# Antibody Fv variants against a Chloroflexota DUF493 protein

The target is a DUF493 domain-containing protein from Chloroflexota, and the sequence used may be one domain of it. The binding site lies mostly on its β-strands, with some loop residues alongside.

Target sequence: MTEVDKSELRYPIVFPIKVIGLDEPDFEDFAVEIVRRHVPELLEENILSRLSSGEKYRSVSFQFIAESRAQVDELYAELTSHKRVLMIL

Starting Fv: VH: QVQLVQSGAEVKKPGASVKVSCKASGYVFSYNLMHWVRQAPGQGLEWMGRIYAYKGETKYAPRLQDRVTMTRDTSTSTVYMELSSLRSEDTAVYYCARSRYFVDEPPQSIDYWGQGTTVTVSS VL: DVVMTQSPLSLPVTLGQPASISCKSSQSLVVRWGDNNLNWFQQRPGQSPRRLIYKASTRASGVPDRFSGSGSGTDFTLKISRVEAEDVGVYYCMQNLQLPFTFGQGTRLEIK

The two are predicted to dock like this:
């Protein structure tokens, strides 16, 4: 979000986002719960979870149709408000 | 329910082209890849290429890249595969097949297949 | 290209008995994150292929638990614990490590 000029995006768009944190038993569910609050129609096929090399970090990849800049801004703001979210790509 | 419905059987002469369609339903067409895989009579499966539905970006098998073209129409959720300069060895059943797509992730496995389209190339 | 080699190519089995199919790849299918990029498909007579197993050992939705996959790296196995009449068909392994995707030759399972 902060690395992309959101004024240049033409909504609606297929929006990819990757949420990275420590590999804890509930990290995937934690990330999914946050994204689902902003994308209530999030489907299981829109989610891909992977361990990082060295198996320390978990990467949860999402993609969905983003309807507006406000939706994307609000999602990013909530994700970054959590200490468990180490990186968003 | 995911469905991939392909166009009907084709009979072609050597040197001609064929264009096979695959209409998708039951999922978000734009999110996903569509692959084409063919099966010659009594033979195994050969991957031909794939197209990313949202961007129209393609990757083709090197053996076929000079003869195959894949396109899509997002308004009808339809993918097309065209094979030119047909030879008798191109006689096969042609399948469209879906996989999920994620940016910066390894290729995902095929999870759904169309019913197949028989293409016969004979003089 | 990654070469996939199946054995046996023909597998007659008595109903209710187990079956085992081997698939070997010419290079490791493990990514650095641990997933094995190996899949099993079933093609019943006159039908399109159907995914049974992905990531070497994960059953696809709706696939009976008598089907199981195992193995890692270059050596993989599909097992059917008790063969049923509906299991007749050709079984293919496929790698999705890199493009082009490549398939094994197929194993034809028949009831004796």

Numbering runs sequentially along each chain and follows no antibody scheme. Binder residues are labelled heavy or light. All structures and binding outcomes described here are computed predictions, and none is measured.

In the starting model, CDR-H1 lies against target V14, F64 and I65, while CDR-H3 covers target E45 to L48 and reaches K18 and R50. CDR-L1 sits by target S53. Each candidate carries one swap and is compared with the reference, the best design up to that point.

## 1. Heavy Q108N

Heavy Q108N underperforms by a wide margin in silico. The CDR-H3 glutamine only grazes target L48, yet shortening it by one methylene leaves the Fv without a reliable pose. So faint a contact does not explain so large a loss, and the starting design remains the reference.

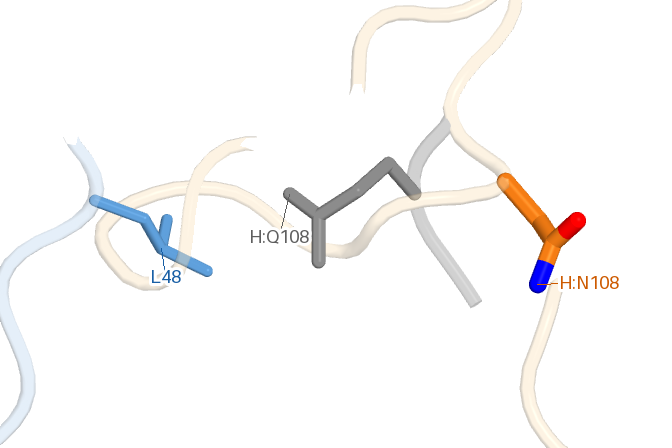
Heavy Q108N is laid onto the reference pose near target L48, with the old side chain in gray, the new one in orange and the target residue in blue. The close-ups each come from a single predicted structure, whose polar contacts are dashed; the discussion ignores those that don't recur across predictions.

## 2. Heavy F102L

Predicted affinity decreases sharply with heavy F102L. In the reference, this CDR-H3 phenylalanine rests against target N46, I47 and L48, whereas the leucine variant cannot be placed with confidence. Leucine is also hydrophobic, which suggests that the size or flat face of the ring matters here.

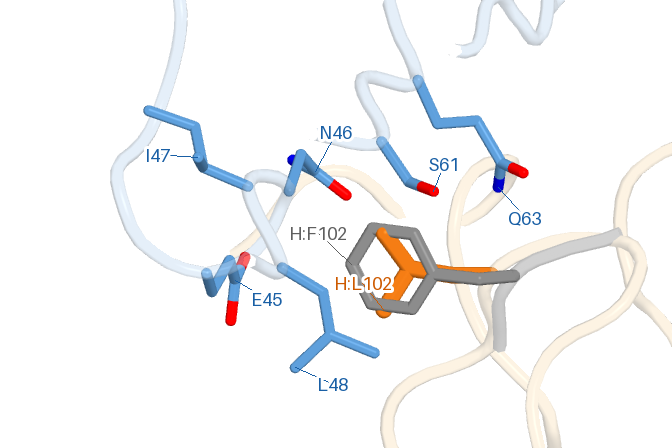
Heavy F102L is shown with target E45, N46, I47, L48, S61 and Q63.

## 3. Heavy E105D

Heavy E105D is predicted to impair binding severely. The CDR-H3 glutamate forms salt bridges with target K18 and R50 and lies against L48, while the aspartate variant has no dependable pose. Because the charge is retained, the shorter reach toward the basic residues is a plausible cause.

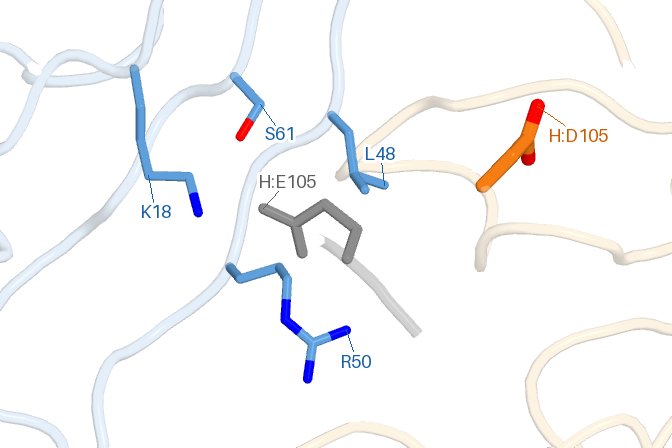
Heavy E105D is overlaid on the reference pose beside target K18, L48, R50 and S61.

## 4. Heavy Y101T

The heavy Y101T candidate comes out far behind in the prediction. The CDR-H3 tyrosine makes a backbone hydrogen bond to target Q63, and with threonine the placement of the Fv becomes uncertain. Threonine has the same backbone groups, so the loss may reflect a change in loop shape when a β-branched side chain replaces the ring.

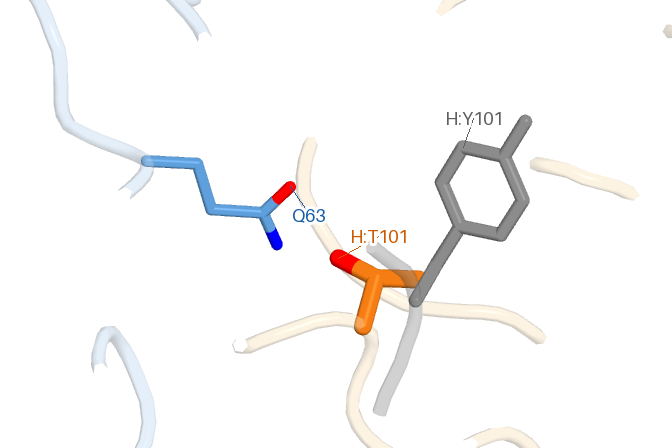
Heavy Y101T is superimposed on the reference pose next to target Q63.

## 5. Heavy R98N

With heavy R98N, predicted affinity decreases. The arginine at the base of CDR-H3 forms a salt bridge with E45, in a target loop, but asparagine holds no consistent contact with the target. A short, neutral amide probably lacks both the reach and the charge to pair with that carboxylate.

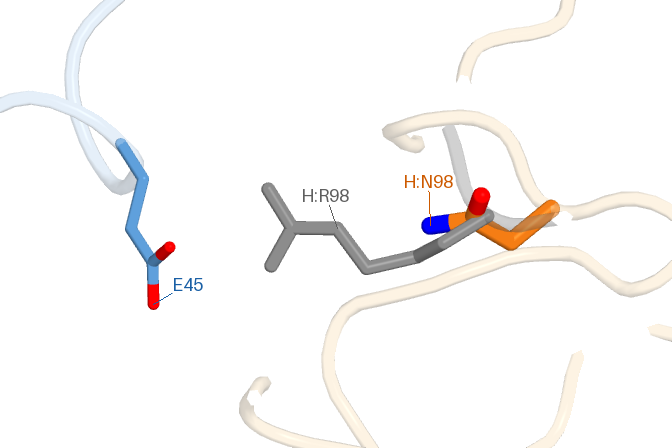
Heavy R98N is shown with target E45.

## 6. Heavy F102S

Heavy F102S strongly underperforms the reference in silico. It removes the ring that covers target N46, I47 and L48, and no trustworthy pose results. Small, polar serine presumably offers too little surface to cover this stretch of the target.

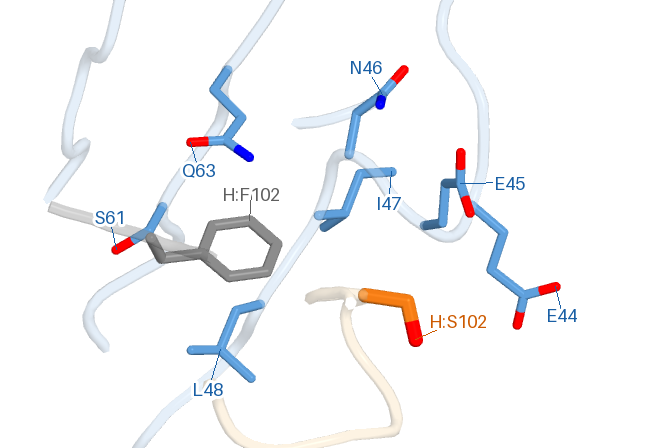
Heavy F102S is laid onto the reference pose among target E44 to L48, S61 and Q63.

## 7. Heavy E105I

A large decrease in predicted affinity follows heavy E105I. Isoleucine cannot form the glutamate's salt bridges with target K18 and R50, and the modelled complex is unreliable. Together with the aspartate result, this suggests that the position needs both a negative charge and sufficient length. The reference is still the starting design.

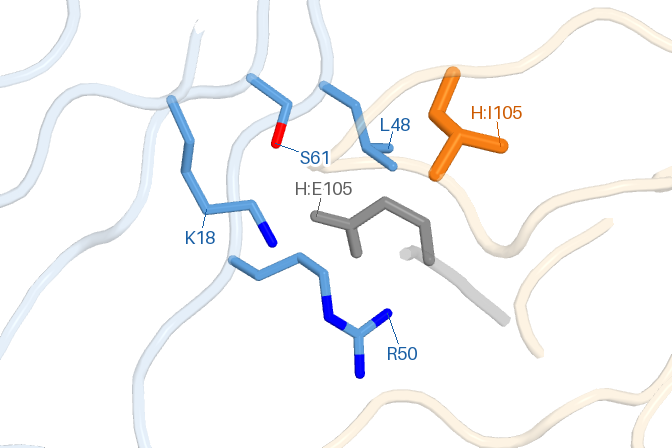
Heavy E105I is overlaid on the reference pose with target K18, L48, R50 and S61.

## 8. Heavy N32F

Heavy N32F outperforms the starting design in silico and becomes the reference. The CDR-H1 asparagine only brushes target E45, whereas phenylalanine packs against it. The larger side chain may fill space beside this glutamate. The gain comes despite the loss of the backbone hydrogen bond from heavy Y31 to target Q63 and of the bond from heavy R100 to the target E45 backbone.

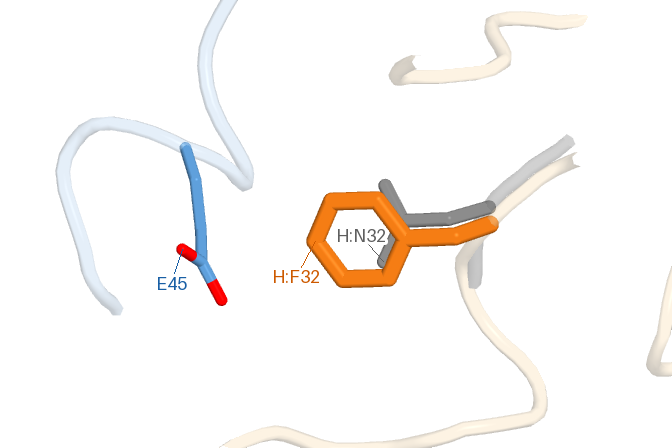
Heavy N32F is shown beside target E45.

## 9. Heavy Y31L

Predicted affinity increases with heavy Y31L, and the swap is carried forward alongside heavy N32F. The CDR-H1 tyrosine contacts target V14, N46, Q63, F64 and I65 and hydrogen bonds to the I65 backbone. Leucine retains only the packing with V14, Q63 and F64, while heavy R100 recovers its bond to the target E45 backbone. A more compact hydrophobic side chain may fit this largely nonpolar patch in a way that lets CDR-H3 settle better.

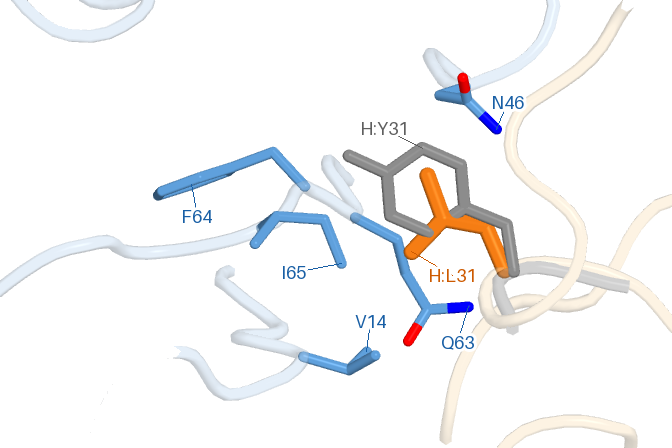
Heavy Y31L is shown with target V14, N46, Q63, F64 and I65.

## 10. Heavy Y101F

Heavy Y101F leaves predicted affinity essentially unchanged and is not kept. Phenylalanine makes the same backbone hydrogen bond to target Q63 as tyrosine. The hydroxyl thus appears dispensable, and the contrast with threonine points to a role for the ring, perhaps in supporting CDR-H3.

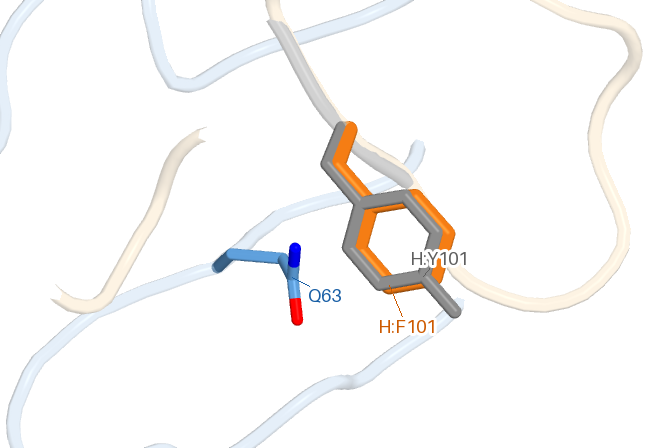
Heavy Y101F is shown next to target Q63.

## 11. Heavy F102Y

Heavy F102Y comes out behind in the prediction. Tyrosine still lies against target N46, I47 and L48, though no longer S61, and it adds hydrogen bonds to the backbone of E45 and I47. However, heavy R100 loses its bonds to the backbone of those same residues, and heavy Q108 loses its packing with target L48. The new hydroxyl seems to compete with the arginine for its partners.

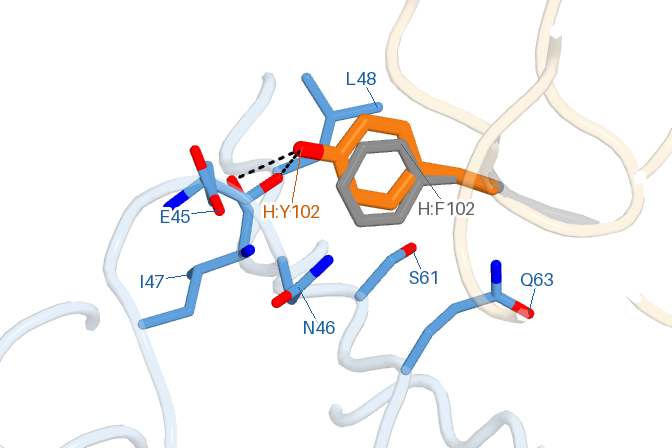
Heavy F102Y is shown among target E45, N46, I47, L48, S61 and Q63.

## 12. Heavy S30L

Heavy S30L is predicted to improve binding, and it joins heavy Y31L + N32F in the reference. The CDR-H1 serine scarcely reaches target V14, while leucine packs against both V14 and I65. Burying more of these hydrophobic strand residues is the likely benefit. Elsewhere, heavy F102 gains contact with target Q63, and heavy Q108 eases away from target L48.

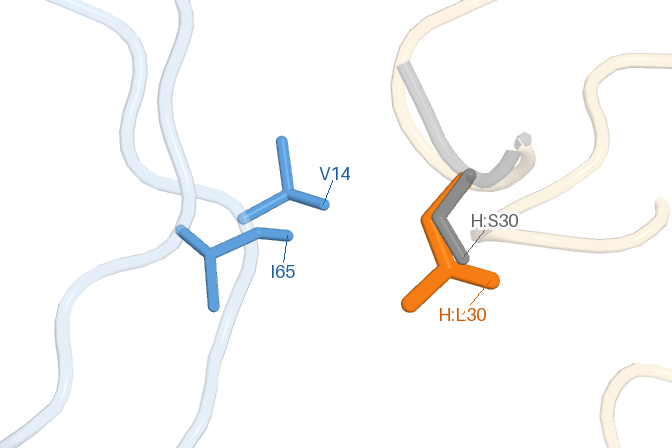
Heavy S30L is shown with target V14 and I65.

## 13. Heavy R100N

The heavy R100N candidate underperforms in silico. The CDR-H3 arginine lies along target E45 and hydrogen bonds to the backbone of E45 and I47. Asparagine keeps only the bond to E45, probably because it is too short to span both residues.

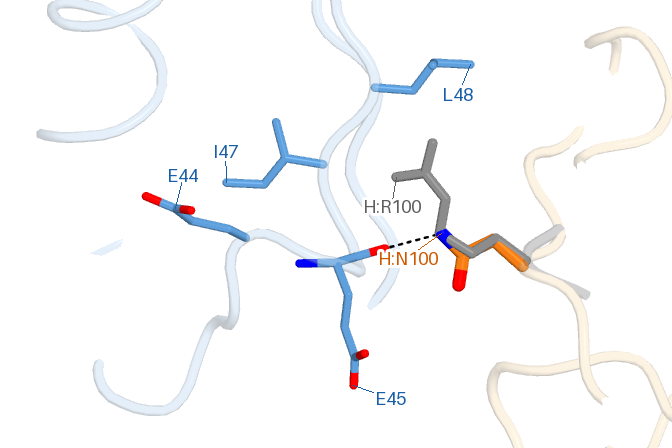
Heavy R100N is shown with target E44, E45, I47 and L48.

## 14. Light R32Q

Light R32Q comes out about level in the prediction, so the reference stands. The CDR-L1 arginine makes only glancing contact with target S53, and glutamine makes no persistent contact. The positive charge at this peripheral position appears to contribute little.

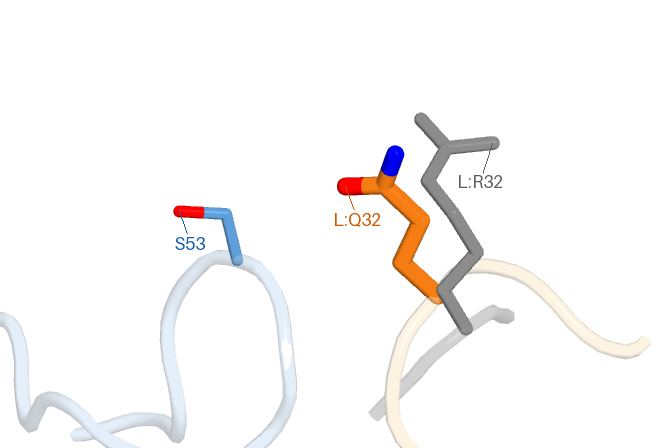
Light R32Q is shown near target S53.

## 15. Heavy Y101F

Made this time in the reference carrying heavy S30L, heavy Y101F again has no clear effect on predicted affinity and is not retained. The backbone hydrogen bond to target Q63 persists. Heavy Q108 gains packing with target L48, while heavy Y54 in CDR-H2 loses it with target I13. The hydroxyl seems unnecessary in either background.

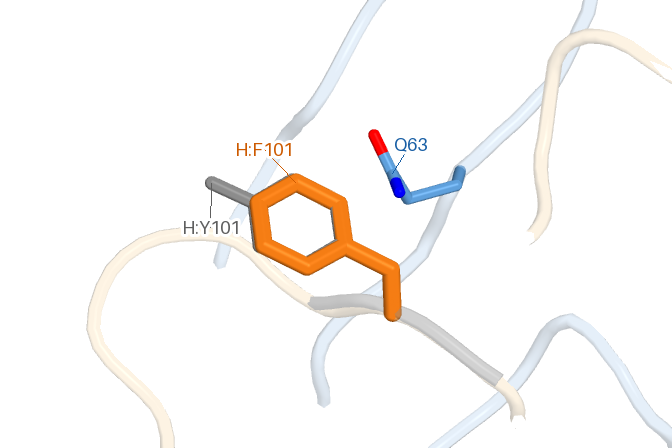
Heavy Y101F is shown with target Q63.

## 16. Light W33F

Light W33F performs on a par with the reference in silico and is not carried forward. The CDR-L1 tryptophan rests on target R50 and L51, whereas the smaller phenylalanine only skims L51, G54 and E55. Heavy Q108 meanwhile gains packing with target L48. Either the tryptophan contacts add little, or adjustments elsewhere offset their loss.

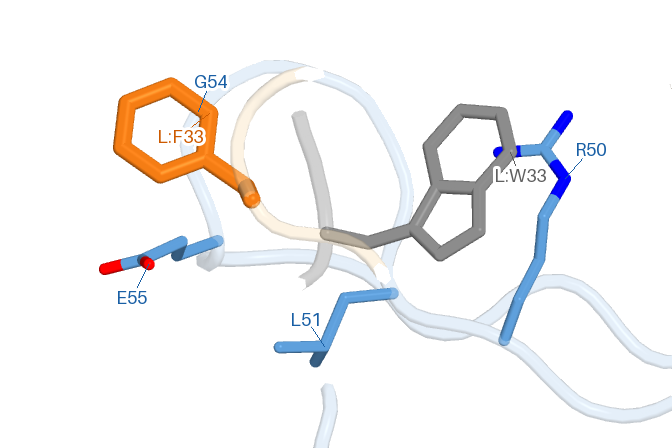
Light W33F is shown with target R50, L51, G54 and E55.

## 17. Heavy Q108Y

Heavy Q108Y is predicted to impair binding greatly. Tyrosine packs against target L48, which glutamine hardly reaches, so the contacts do not account for the loss. Since both a shorter and a bulkier replacement fare very poorly, glutamine may help maintain the conformation of CDR-H3.

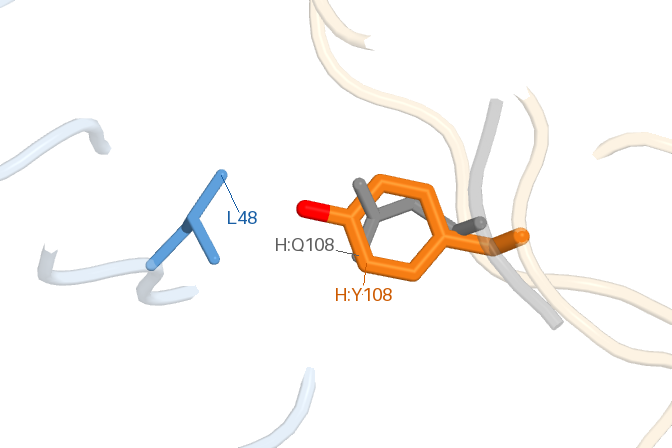
Heavy Q108Y is shown beside target L48.

## 18. Heavy L31V

Predicted affinity decreases with heavy L31V, and leucine stays. In the current reference, leucine contacts target V14, N46, Q63 and F64. Valine keeps all but N46, and a new backbone hydrogen bond from heavy V103 to target Q63 does not make up the difference. Leucine may offer a suitable middle size, reaching farther than valine without the bulk of tyrosine.

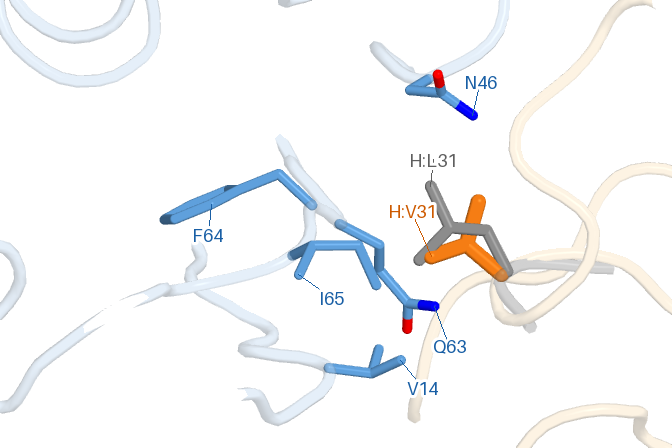
Heavy L31V is shown with target V14, N46, Q63, F64 and I65.

## Final design

The best design of the series carries heavy S30L + Y31L + N32F, all in CDR-H1. It comes out far ahead of the starting Fv in the prediction, and its interface is modelled with confidence.

Final Fv: VH: QVQLVQSGAEVKKPGASVKVSCKASGYVFLLFLMHWVRQAPGQGLEWMGRIYAYKGETKYAPRLQDRVTMTRDTSTSTVYMELSSLRSEDTAVYYCARSRYFVDEPPQSIDYWGQGTTVTVSS VL: DVVMTQSPLSLPVTLGQPASISCKSSQSLVVRWGDNNLNWFQQRPGQSPRRLIYKASTRASGVPDRFSGSGSGTDFTLKISRVEAEDVGVYYCMQNLQLPFTFGQGTRLEIK

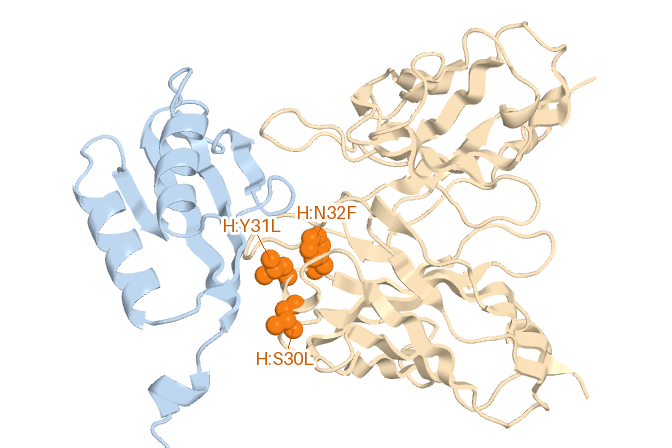
The whole final complex is shown with the target in pale blue, the binder in pale orange and the side chains that differ from the start as orange spheres.

## What this target wants from a binder

In CDR-H1, the predictions favor hydrophobic side chains of fitting size. Heavy L30 covers target V14 and I65, heavy L31 lies against target V14, N46, Q63 and F64, and heavy F32 packs beside target E45. At heavy position 31, leucine is preferred to both tyrosine and valine.

In CDR-H3, they favor long, charged side chains around an aromatic centre. Heavy R98 pairs with target E45, heavy R100 bonds to the backbone of target E45 and I47, and heavy E105 bridges to target K18 and R50. Phenylalanine is the preferred residue at heavy position 102, over target N46 to L48. Heavy position 101, which meets target Q63 through a backbone bond, accepts tyrosine or phenylalanine. Heavy Q108 is best retained despite its marginal contact, whereas light positions 32 and 33 tolerate the one swap tried at each.

The predictions argue against shortening or neutralizing the charged CDR-H3 residues that grip the target, removing the ring at heavy position 101 or 102, and adding a hydroxyl at heavy position 102, where it appears to displace the hydrogen bonds of heavy R100.